Researcher: The target is the inactive protein RESTRICTED TEV MOVEMENT 2-like from Triticinae, possibly just one domain of it: MGLLTRECVNELRTAHDRVAGGLDNLERFLQTINKLVEQSRMASELITAAENTVREHTSQKEQLQQKMQDEAVLKEQLQKKIEEGAALKEQLQTQMQENASLKEKIQKKDQENAILKDQVKSLKEQMQKKDQGNAILKES

The starting design is a 67-residue minibinder: SKEWARLAKEHRGLHAQLESAVAGFKASVGKSDKKEKAFLAEIVSTSAQILVVLDKLLDVQDADANS

The predicted pose of the binder on its target:
Amino acid sequence: MGLLTRECVNELRTAHDRVAGGLDNLERFLQTINKLVEQSRMASELITAAENTVREHTSQKEQLQQKMQDEAVLKEQLQKKIEEGAALKEQLQTQMQENASLKEKIQKKDQENAILKDQVKSLKEQMQKKDQGNAILKES
Amino acid sequence: SKEWARLAKEHRGLHAQLESAVAGFKASVGKSDKKEKAFLAEIVSTSAQILVVLDKLLDVQDADANS
């Protein structure tokens, strides 16, 4: 128990009253004086214990407050990272859609180029037939 | 609290004074009636002051417990 009590103070008050009021014999008087000193010493010890308890509690409260502040900062940082991650995911999805669209366009262009290549080949063959036919007519 | 610390320091000083007065009283018994009476008066005065300080400490302690 680190608390000063009214019982402790009342014991000191009783010893004080006896000394102040006088006593019949020296032996009882000295015993009362010794008790007065002892009760005052006990009060000092309780006062010191109470001071130490309060100091310890204050230190613990300060530590808790600092930890709560640190936690709040970390929670805010985590929330910002979650939001950044969501934004990046949305951007990635958009890019994937754009890439799919570009792949489709490339495929269509490859098909168109293949058709044009066949058409050029066919026209070259027709031109060769006309040149051969023209060569036959001249020898002719 | 600041009031508690002030009162606690005051009590420690008064207790040291009480111890000194009691030692002086014991040394004077049977040797000097004048010194004996002077030390006894100091014991009574000092212990009365101690009681005042301790009552105030109890009041501060009660106020802190209720806040």

Where do they meet?

Modeller: The binder lays two helices along a largely helical surface of the target. Its first helix runs from target Ile47 and Ala50 to a hydrophobic patch at target Leu26, Phe29, Leu30 and Ile33. Its second returns past target His16 and Leu12 to the loop holding target Leu4. All structures and binding effects here are computed predictions, not laboratory measurements. Every replacement is in the binder, and each variant is compared with the template, the best design so far.

Researcher: What does lysine 37 to glutamine do to binding?

Modeller: Predicted binding is essentially unchanged, so the template stays. Neither side chain at this second-helix position keeps hold of the target, which probably makes the charge dispensable.

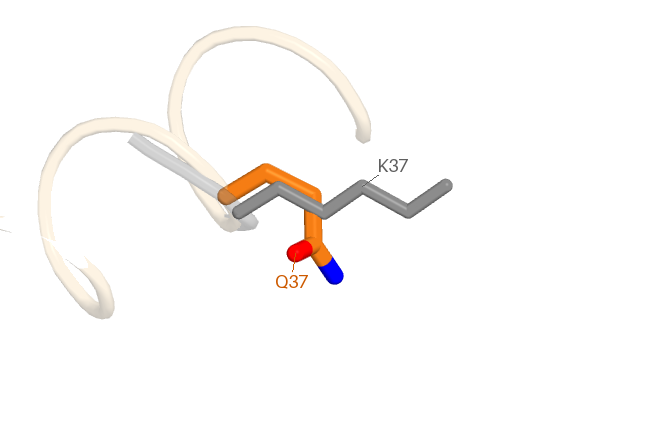
Lysine 37 to glutamine, with the old side chain gray and the new orange; target residues, blue in close-ups, are too distant to appear here. Each close-up shows one of several predicted models, with close polar atoms joined by dashes; some don't hold up in repeat predictions, and the text doesn't count them.

Researcher: I need something at least as good as the template. Does phenylalanine 25 to methionine, with lysine 26 to proline and leucine 51 to isoleucine, clear that bar?

Modeller: It is predicted to match the template without displacing it. Binder Met25 keeps only target Leu30 from the ring's former partners, and Pro26 loses the hydrogen bond to target Asn34. Binder Ile51 preserves the packing against target Leu12, Arg13 and His16. Binder Val29 and Phe39 now reach target Phe29, perhaps compensating.

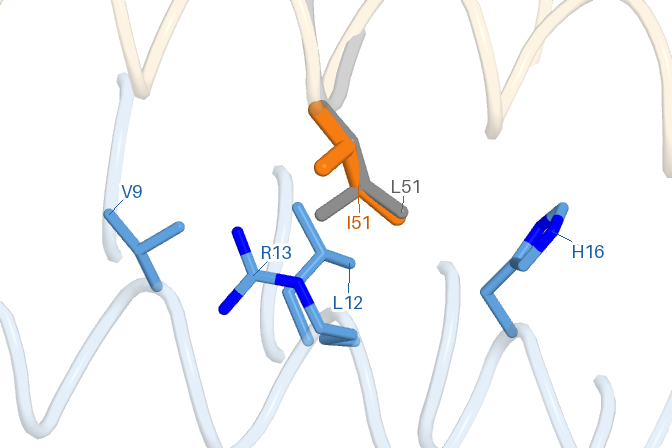
Leucine 51 to isoleucine, with target Val9, Leu12, Arg13 and His16.

Researcher: Valine 44 to lysine, leucine 51 to lysine and aspartate 62 to glutamine together would impair recognition. True?

Modeller: True in the prediction, which yields no reliable bound arrangement. In the template, binder Val44 rests on target Ala20, Leu51 lies beside target Arg13, and Asp62 pairs with target Arg6. Burying positive charges where hydrophobic groups sit is plausibly costly, though no single replacement can be blamed.

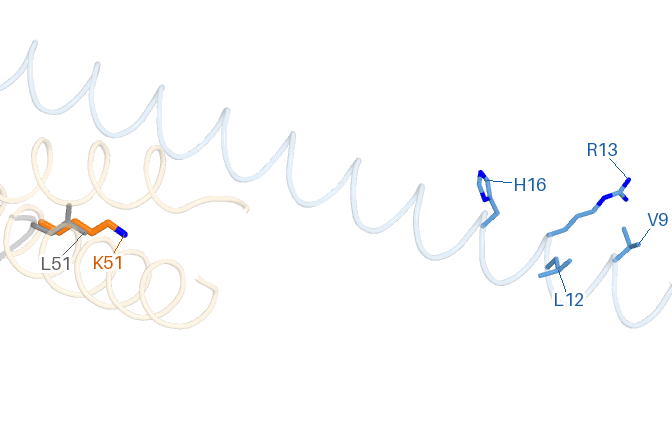
Leucine 51 to lysine, with target Val9, Leu12, Arg13 and His16.

Researcher: Is aspartate 55 to asparagine a stronger or weaker candidate?

Modeller: Neither; it looks equivalent in the model, and the template stays. The salt bridge to target Arg13 disappears, and the neutral amide only grazes that residue and target Val9. This charge pair seems to contribute little.

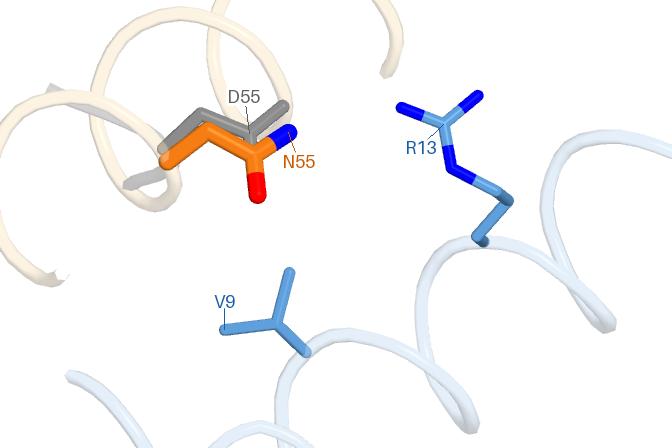
Aspartate 55 to asparagine, with target Val9 and Arg13.

Researcher: Is tryptophan 4 to tyrosine, plus leucine 58 to tyrosine, an upgrade?

Modeller: No, it is a predicted downgrade, with no dependable placement on the target. Binder Trp4 normally covers target Ile47 and Ala50, while Leu58 nestles among target Leu4, Thr5, Arg6 and Val9. A tyrosine might crowd the latter site or bury its hydroxyl unfavorably at either.

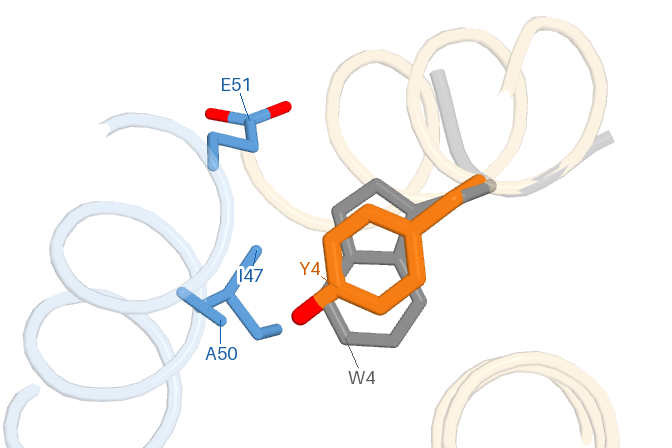
Tryptophan 4 to tyrosine, with target Ile47, Ala50 and Glu51.

Researcher: How do phenylalanine 25 to asparagine and alanine 48 to methionine affect binding?

Modeller: Predicted binding weakens, and the docking becomes uncertain. A small polar amide is probably a poor substitute for the ring against target Phe29, Leu30 and Ile33. Binder Ala48 only brushes target His16, but methionine's extra bulk could also interfere.

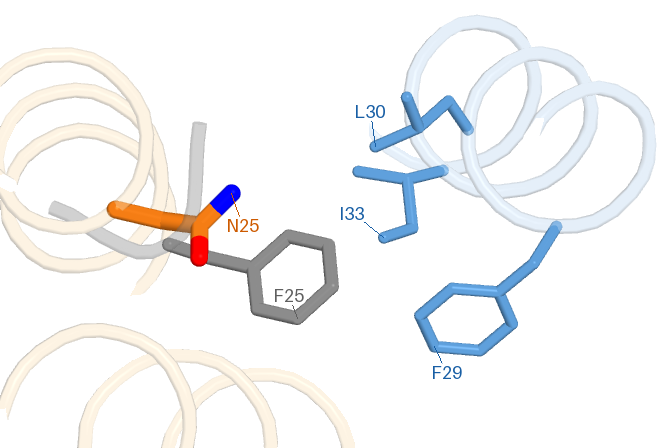
Phenylalanine 25 to asparagine, with target Phe29, Leu30 and Ile33.

Researcher: Does glutamine 61 to valine at least equal the template?

Modeller: No, it is predicted to fall short, and the model cannot place it with confidence. Binder Gln61 lies against target Leu4 and hydrogen-bonds to its backbone. Valine is shorter and has no side-chain amide, so it likely forfeits an anchor on that loop.

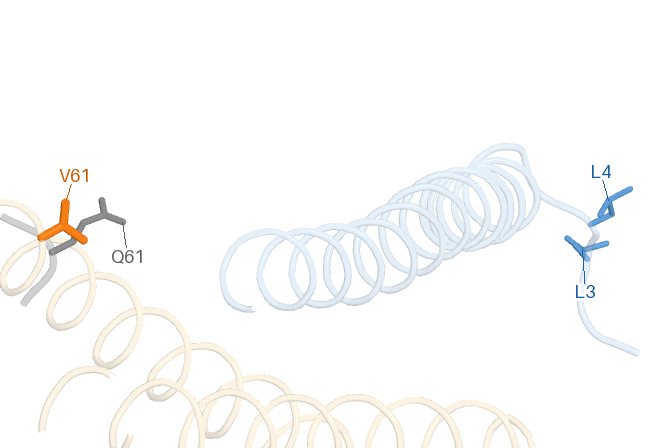
Glutamine 61 to valine, with target Leu3 and Leu4.

Researcher: Aspartate 55 to glutamate would harm recognition. Is that so?

Modeller: No, predicted recognition holds steady, and the template is retained. The longer acid forms salt bridges with both target Arg6 and Arg13, where aspartate reaches only Arg13. Competition from water may explain why neither adding nor removing a bridge here matters much.

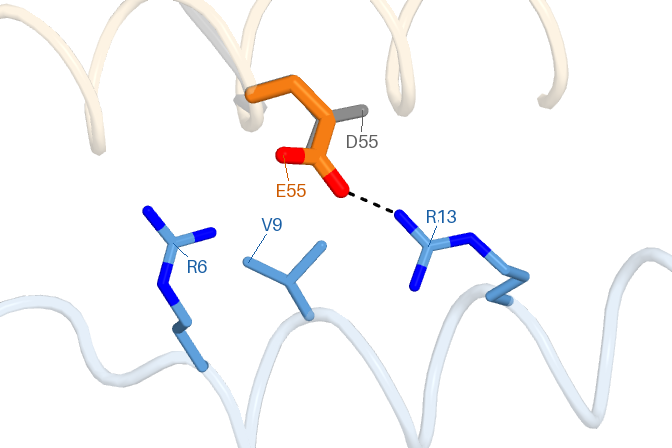
Aspartate 55 to glutamate, with target Arg6, Val9 and Arg13.

Researcher: Would arginine 12 to threonine bind more strongly or more weakly?

Modeller: The prediction is about level, so arginine stays. Threonine gives up the first helix's salt bridge to target Glu51 and finds no lasting partner, suggesting another optional charge pair.

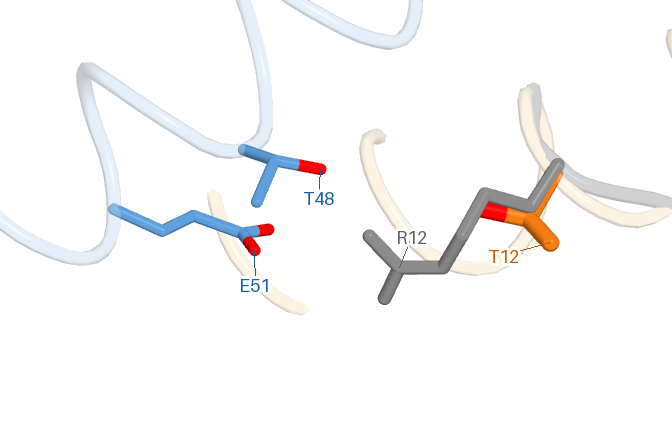
Arginine 12 to threonine, with target Thr48 and Glu51.

Researcher: Does tryptophan 4 to phenylalanine, with alanine 65 to methionine, improve on the template?

Modeller: Yes, it is a large predicted upgrade and becomes the template. Binder Phe4 keeps target Ile47 and Ala50 and adds target Glu51. Where alanine had no stable contact, binder Met65 reaches target Val54 and His57. Binder Asp64 also meets target Val54, and the backbone of binder Ser67 hydrogen-bonds to target Lys61, although binder Asp62 loses its bridge to target Arg6. Extending the interface plausibly helps, but the two replacements' shares cannot be separated.

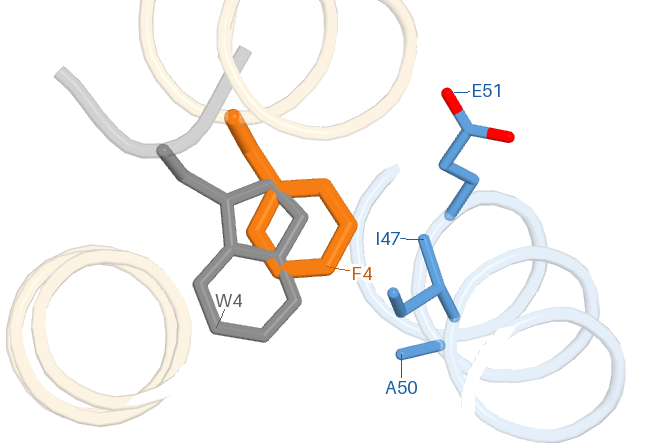
Tryptophan 4 to phenylalanine, with target Ile47, Ala50 and Glu51.

Researcher: What follows from phenylalanine 25 to leucine, glutamine 61 to tryptophan and methionine 65 to leucine?

Modeller: Predicted binding becomes much weaker, with no trustworthy complex. Tryptophan removes the amide that bonds to the backbone of target Leu4, echoing the valine result. The leucines also alter the fit against target Phe29 and Val54, so the damage may be shared.

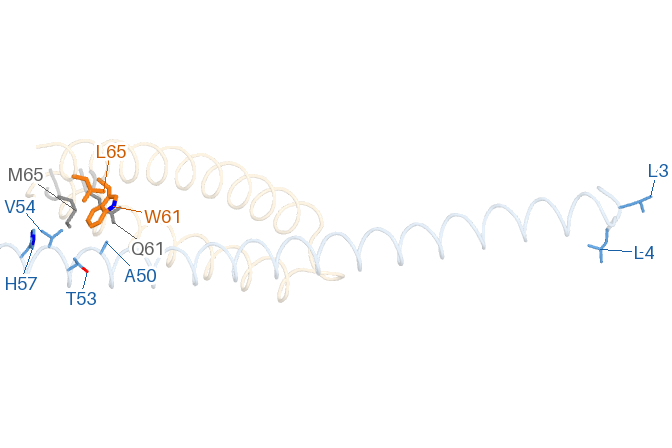
Glutamine 61 to tryptophan and methionine 65 to leucine, with target Leu3, Leu4, Ala50, Thr53, Val54 and His57.

Researcher: Do histidine 15 to lysine, valine 29 to methionine and glutamine 61 to methionine meet the template's standard?

Modeller: No, they fall far short in the prediction, and the binder's position is unresolved. Binder His15 hydrogen-bonds to target Ser40 beside target Arg41, which could repel a lysine. Binder Val29 normally touches target Leu26 from the loop. Methionine has roughly glutamine's length but lacks its amide, again consistent with that backbone bond mattering.

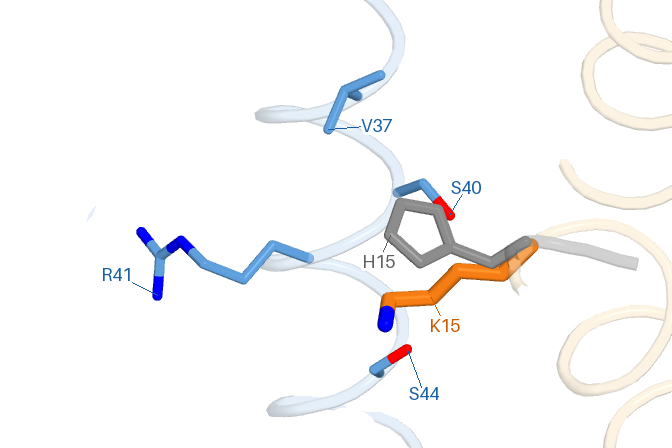
Histidine 15 to lysine, with target Val37, Ser40, Arg41 and Ser44.

Researcher: Arginine 12 to tyrosine with valine 29 to isoleucine would impair recognition. True?

Modeller: True, predicted recognition suffers. Binder Arg12 only skims target Glu51 in this template, whereas tyrosine hydrogen-bonds to target Thr48 and Glu51 and lies against target Ser44 and Ile47. Binder Ile29 adds target Leu30 to Leu26. Binder His11 loses target Ala43, but the contacts do not really explain the decline.

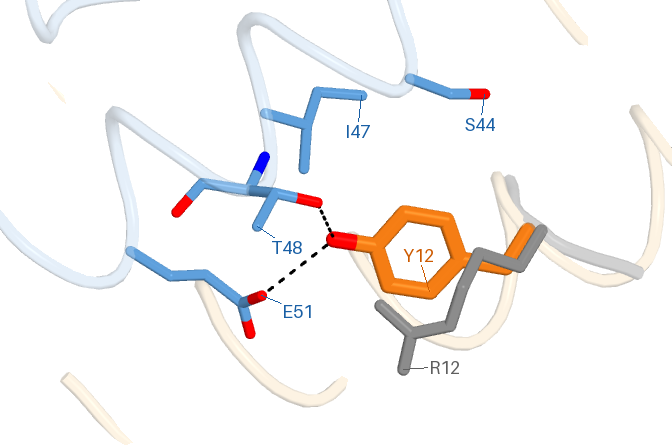
Arginine 12 to tyrosine, with target Ser44, Ile47, Thr48 and Glu51.

Researcher: Do glutamate 19 to lysine, leucine 51 to methionine and methionine 65 to valine make a stronger or weaker candidate?

Modeller: A much weaker one, the model suggests. Binder residue 19 only grazes target Val37 either way, and Met51 keeps leucine's partners. The clearest change is that binder Val65 loses target Val54 and merely brushes target Leu3 and His57. Its short reach is a likely cause, though not an isolated one.

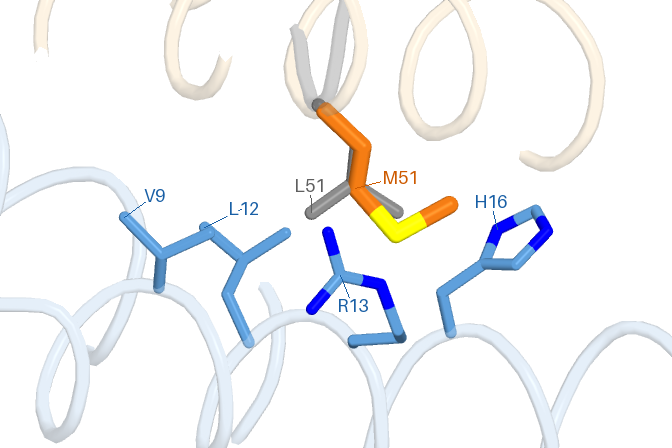
Leucine 51 to methionine, with target Val9, Leu12, Arg13 and His16.

Researcher: Is phenylalanine 25 to aspartate, with methionine 65 to tyrosine, an upgrade?

Modeller: No, it is a steep predicted downgrade. Binder Asp25 brings a charge to the hydrophobic patch, keeping target Phe29 but losing target Leu30 and Ile33. Binder Tyr65 finds no steady partner, and the neighboring contacts with target Val54 and Lys61 vanish. New salt bridges from binder Asp59 and Asp62 to target Arg6 apparently cannot compensate.

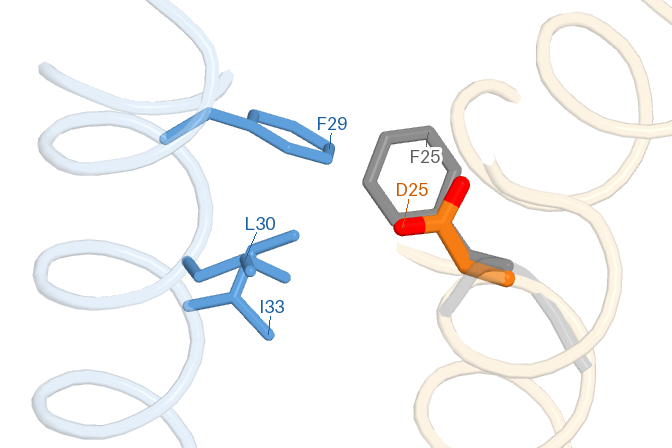
Phenylalanine 25 to aspartate, with target Phe29, Leu30 and Ile33.

Researcher: What is the effect of histidine 11 to tryptophan, valine 29 to isoleucine and isoleucine 50 to methionine?

Modeller: Predicted binding strengthens, and all three enter the template. Binder Trp11 retains target Ala43, Ile47 and the hydrogen bond to Ser44, while spreading onto target Leu12 and Ser40. Binder Met50 relinquishes target Leu12, perhaps making room for the larger ring. Binder Ile29 again adds target Leu30, but it also appears in a poorer variant, so its own contribution is unclear.

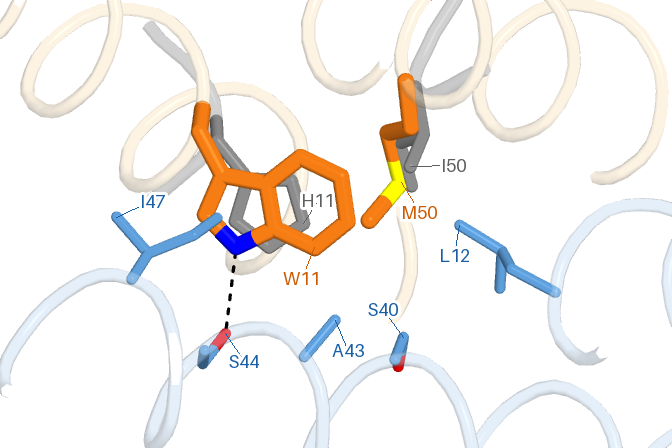
Histidine 11 to tryptophan and isoleucine 50 to methionine, with target Leu12, Ser40, Ala43, Ser44 and Ile47.

Researcher: Is leucine 40 to alanine at least as good as the template?

Modeller: Yes, it is predicted to surpass it and is carried forward. Alanine still touches target Phe29, while binder Phe25 regains target Leu30 and binder Val44 picks up target Val19. The smaller side chain may let the helices settle closer, outweighing lost hydrogen bonds from binder Trp11 and His15 to target Ser44.

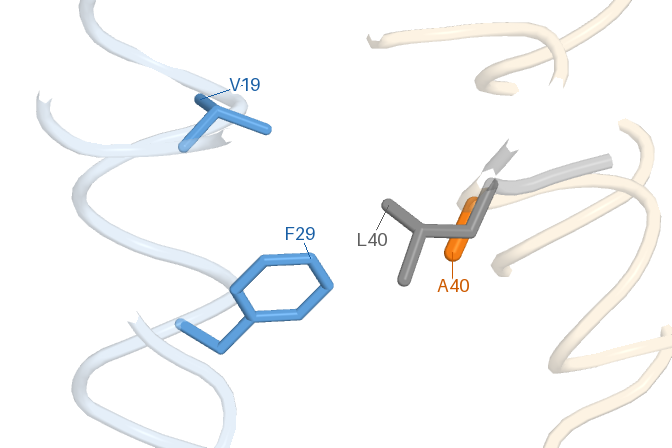
Leucine 40 to alanine, with target Val19 and Phe29.

Researcher: Arginine 12 to tyrosine, glutamate 36 to glutamine and lysine 37 to glutamine would hurt recognition. True?

Modeller: Not true; predicted recognition stays steady, and the template stands. Binder Tyr12 trades this template's salt bridge to target Glu51 for hydrogen bonds to target Thr48 and Glu51. Binder Gln36 only skims target Leu23 and Leu26, and Gln37 stays clear. Neither variant containing this tyrosine shows a benefit.

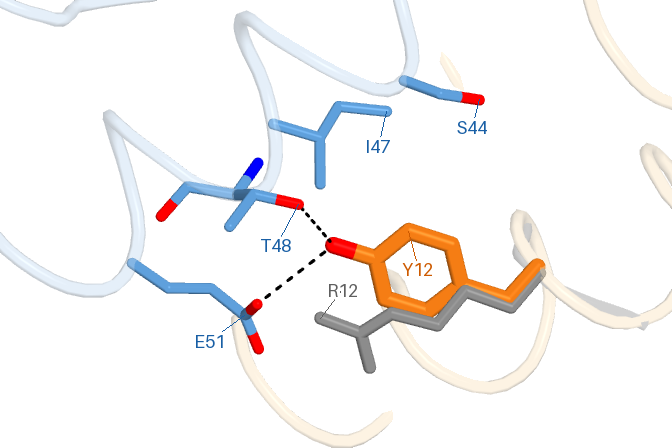
Arginine 12 to tyrosine, with target Ser44, Ile47, Thr48 and Glu51.

Researcher: Is glycine 13 to lysine, with leucine 57 to methionine, stronger or weaker?

Modeller: Neither; the prediction is equivalent, and neither replacement is kept. Binder residue 13 has no lasting target contact in either form, and Met57 rests on target Ile47 as leucine does, apparently a like-for-like hydrophobic exchange.

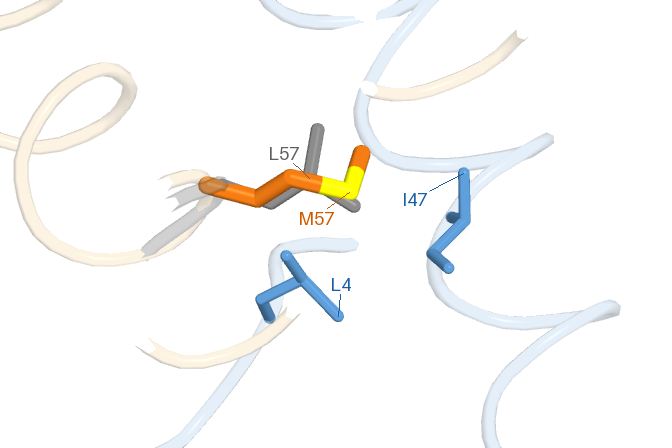
Leucine 57 to methionine, with target Leu4 and Ile47.

Researcher: Which design comes out best overall?

Modeller: The one carrying Phe4, Trp11, Ile29, Ala40, Met50 and Met65. It is predicted to bind far better than the starting design, with a confidently modelled interface: SKEFARLAKEWRGLHAQLESAVAGFKASIGKSDKKEKAFAAEIVSTSAQMLVVLDKLLDVQDADMNS

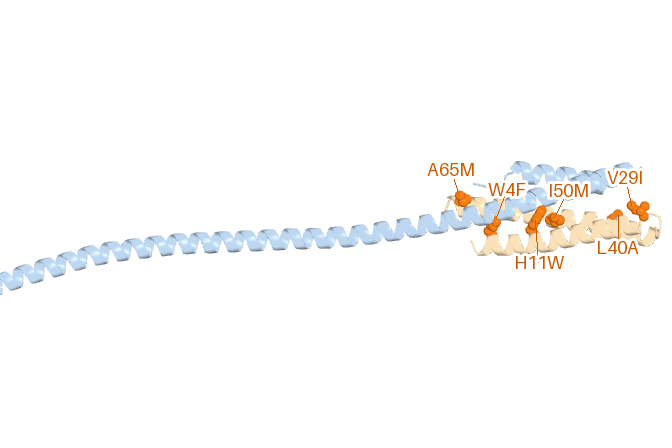
The final complex, with the target pale blue, the binder pale orange and side chains that differ from the start as orange spheres.

Researcher: What does this target want from a binder?

Modeller: The predictions favor hydrophobic coverage along the whole site. At one end, that means binder Phe4 against target Ala50 and a long, flexible Met65 against target Val54 and His57. Nearby, binder Gln61 supplies an amide for the backbone of target Leu4, the anchor best supported by a single replacement.

In the middle, they favor a broad ring at binder position 11 over target Leu12, Ala43 and Ile47, with His15 at target Ser40 and nonpolar side chains at binder positions 44, 51, 54, 57 and 58. At the far end, the patch around target Phe29 suits hydrophobic residues at binder positions 25 and 29, with a small alanine at 40. Much of this rests on grouped replacements.

The predictions discourage losing Gln61 and, less certainly, polar or charged groups at binder positions 25, 44 and 51, or departures from methionine at 65. Extra salt bridges or hydrogen bonds from binder positions 12 and 55 bring no predicted gain.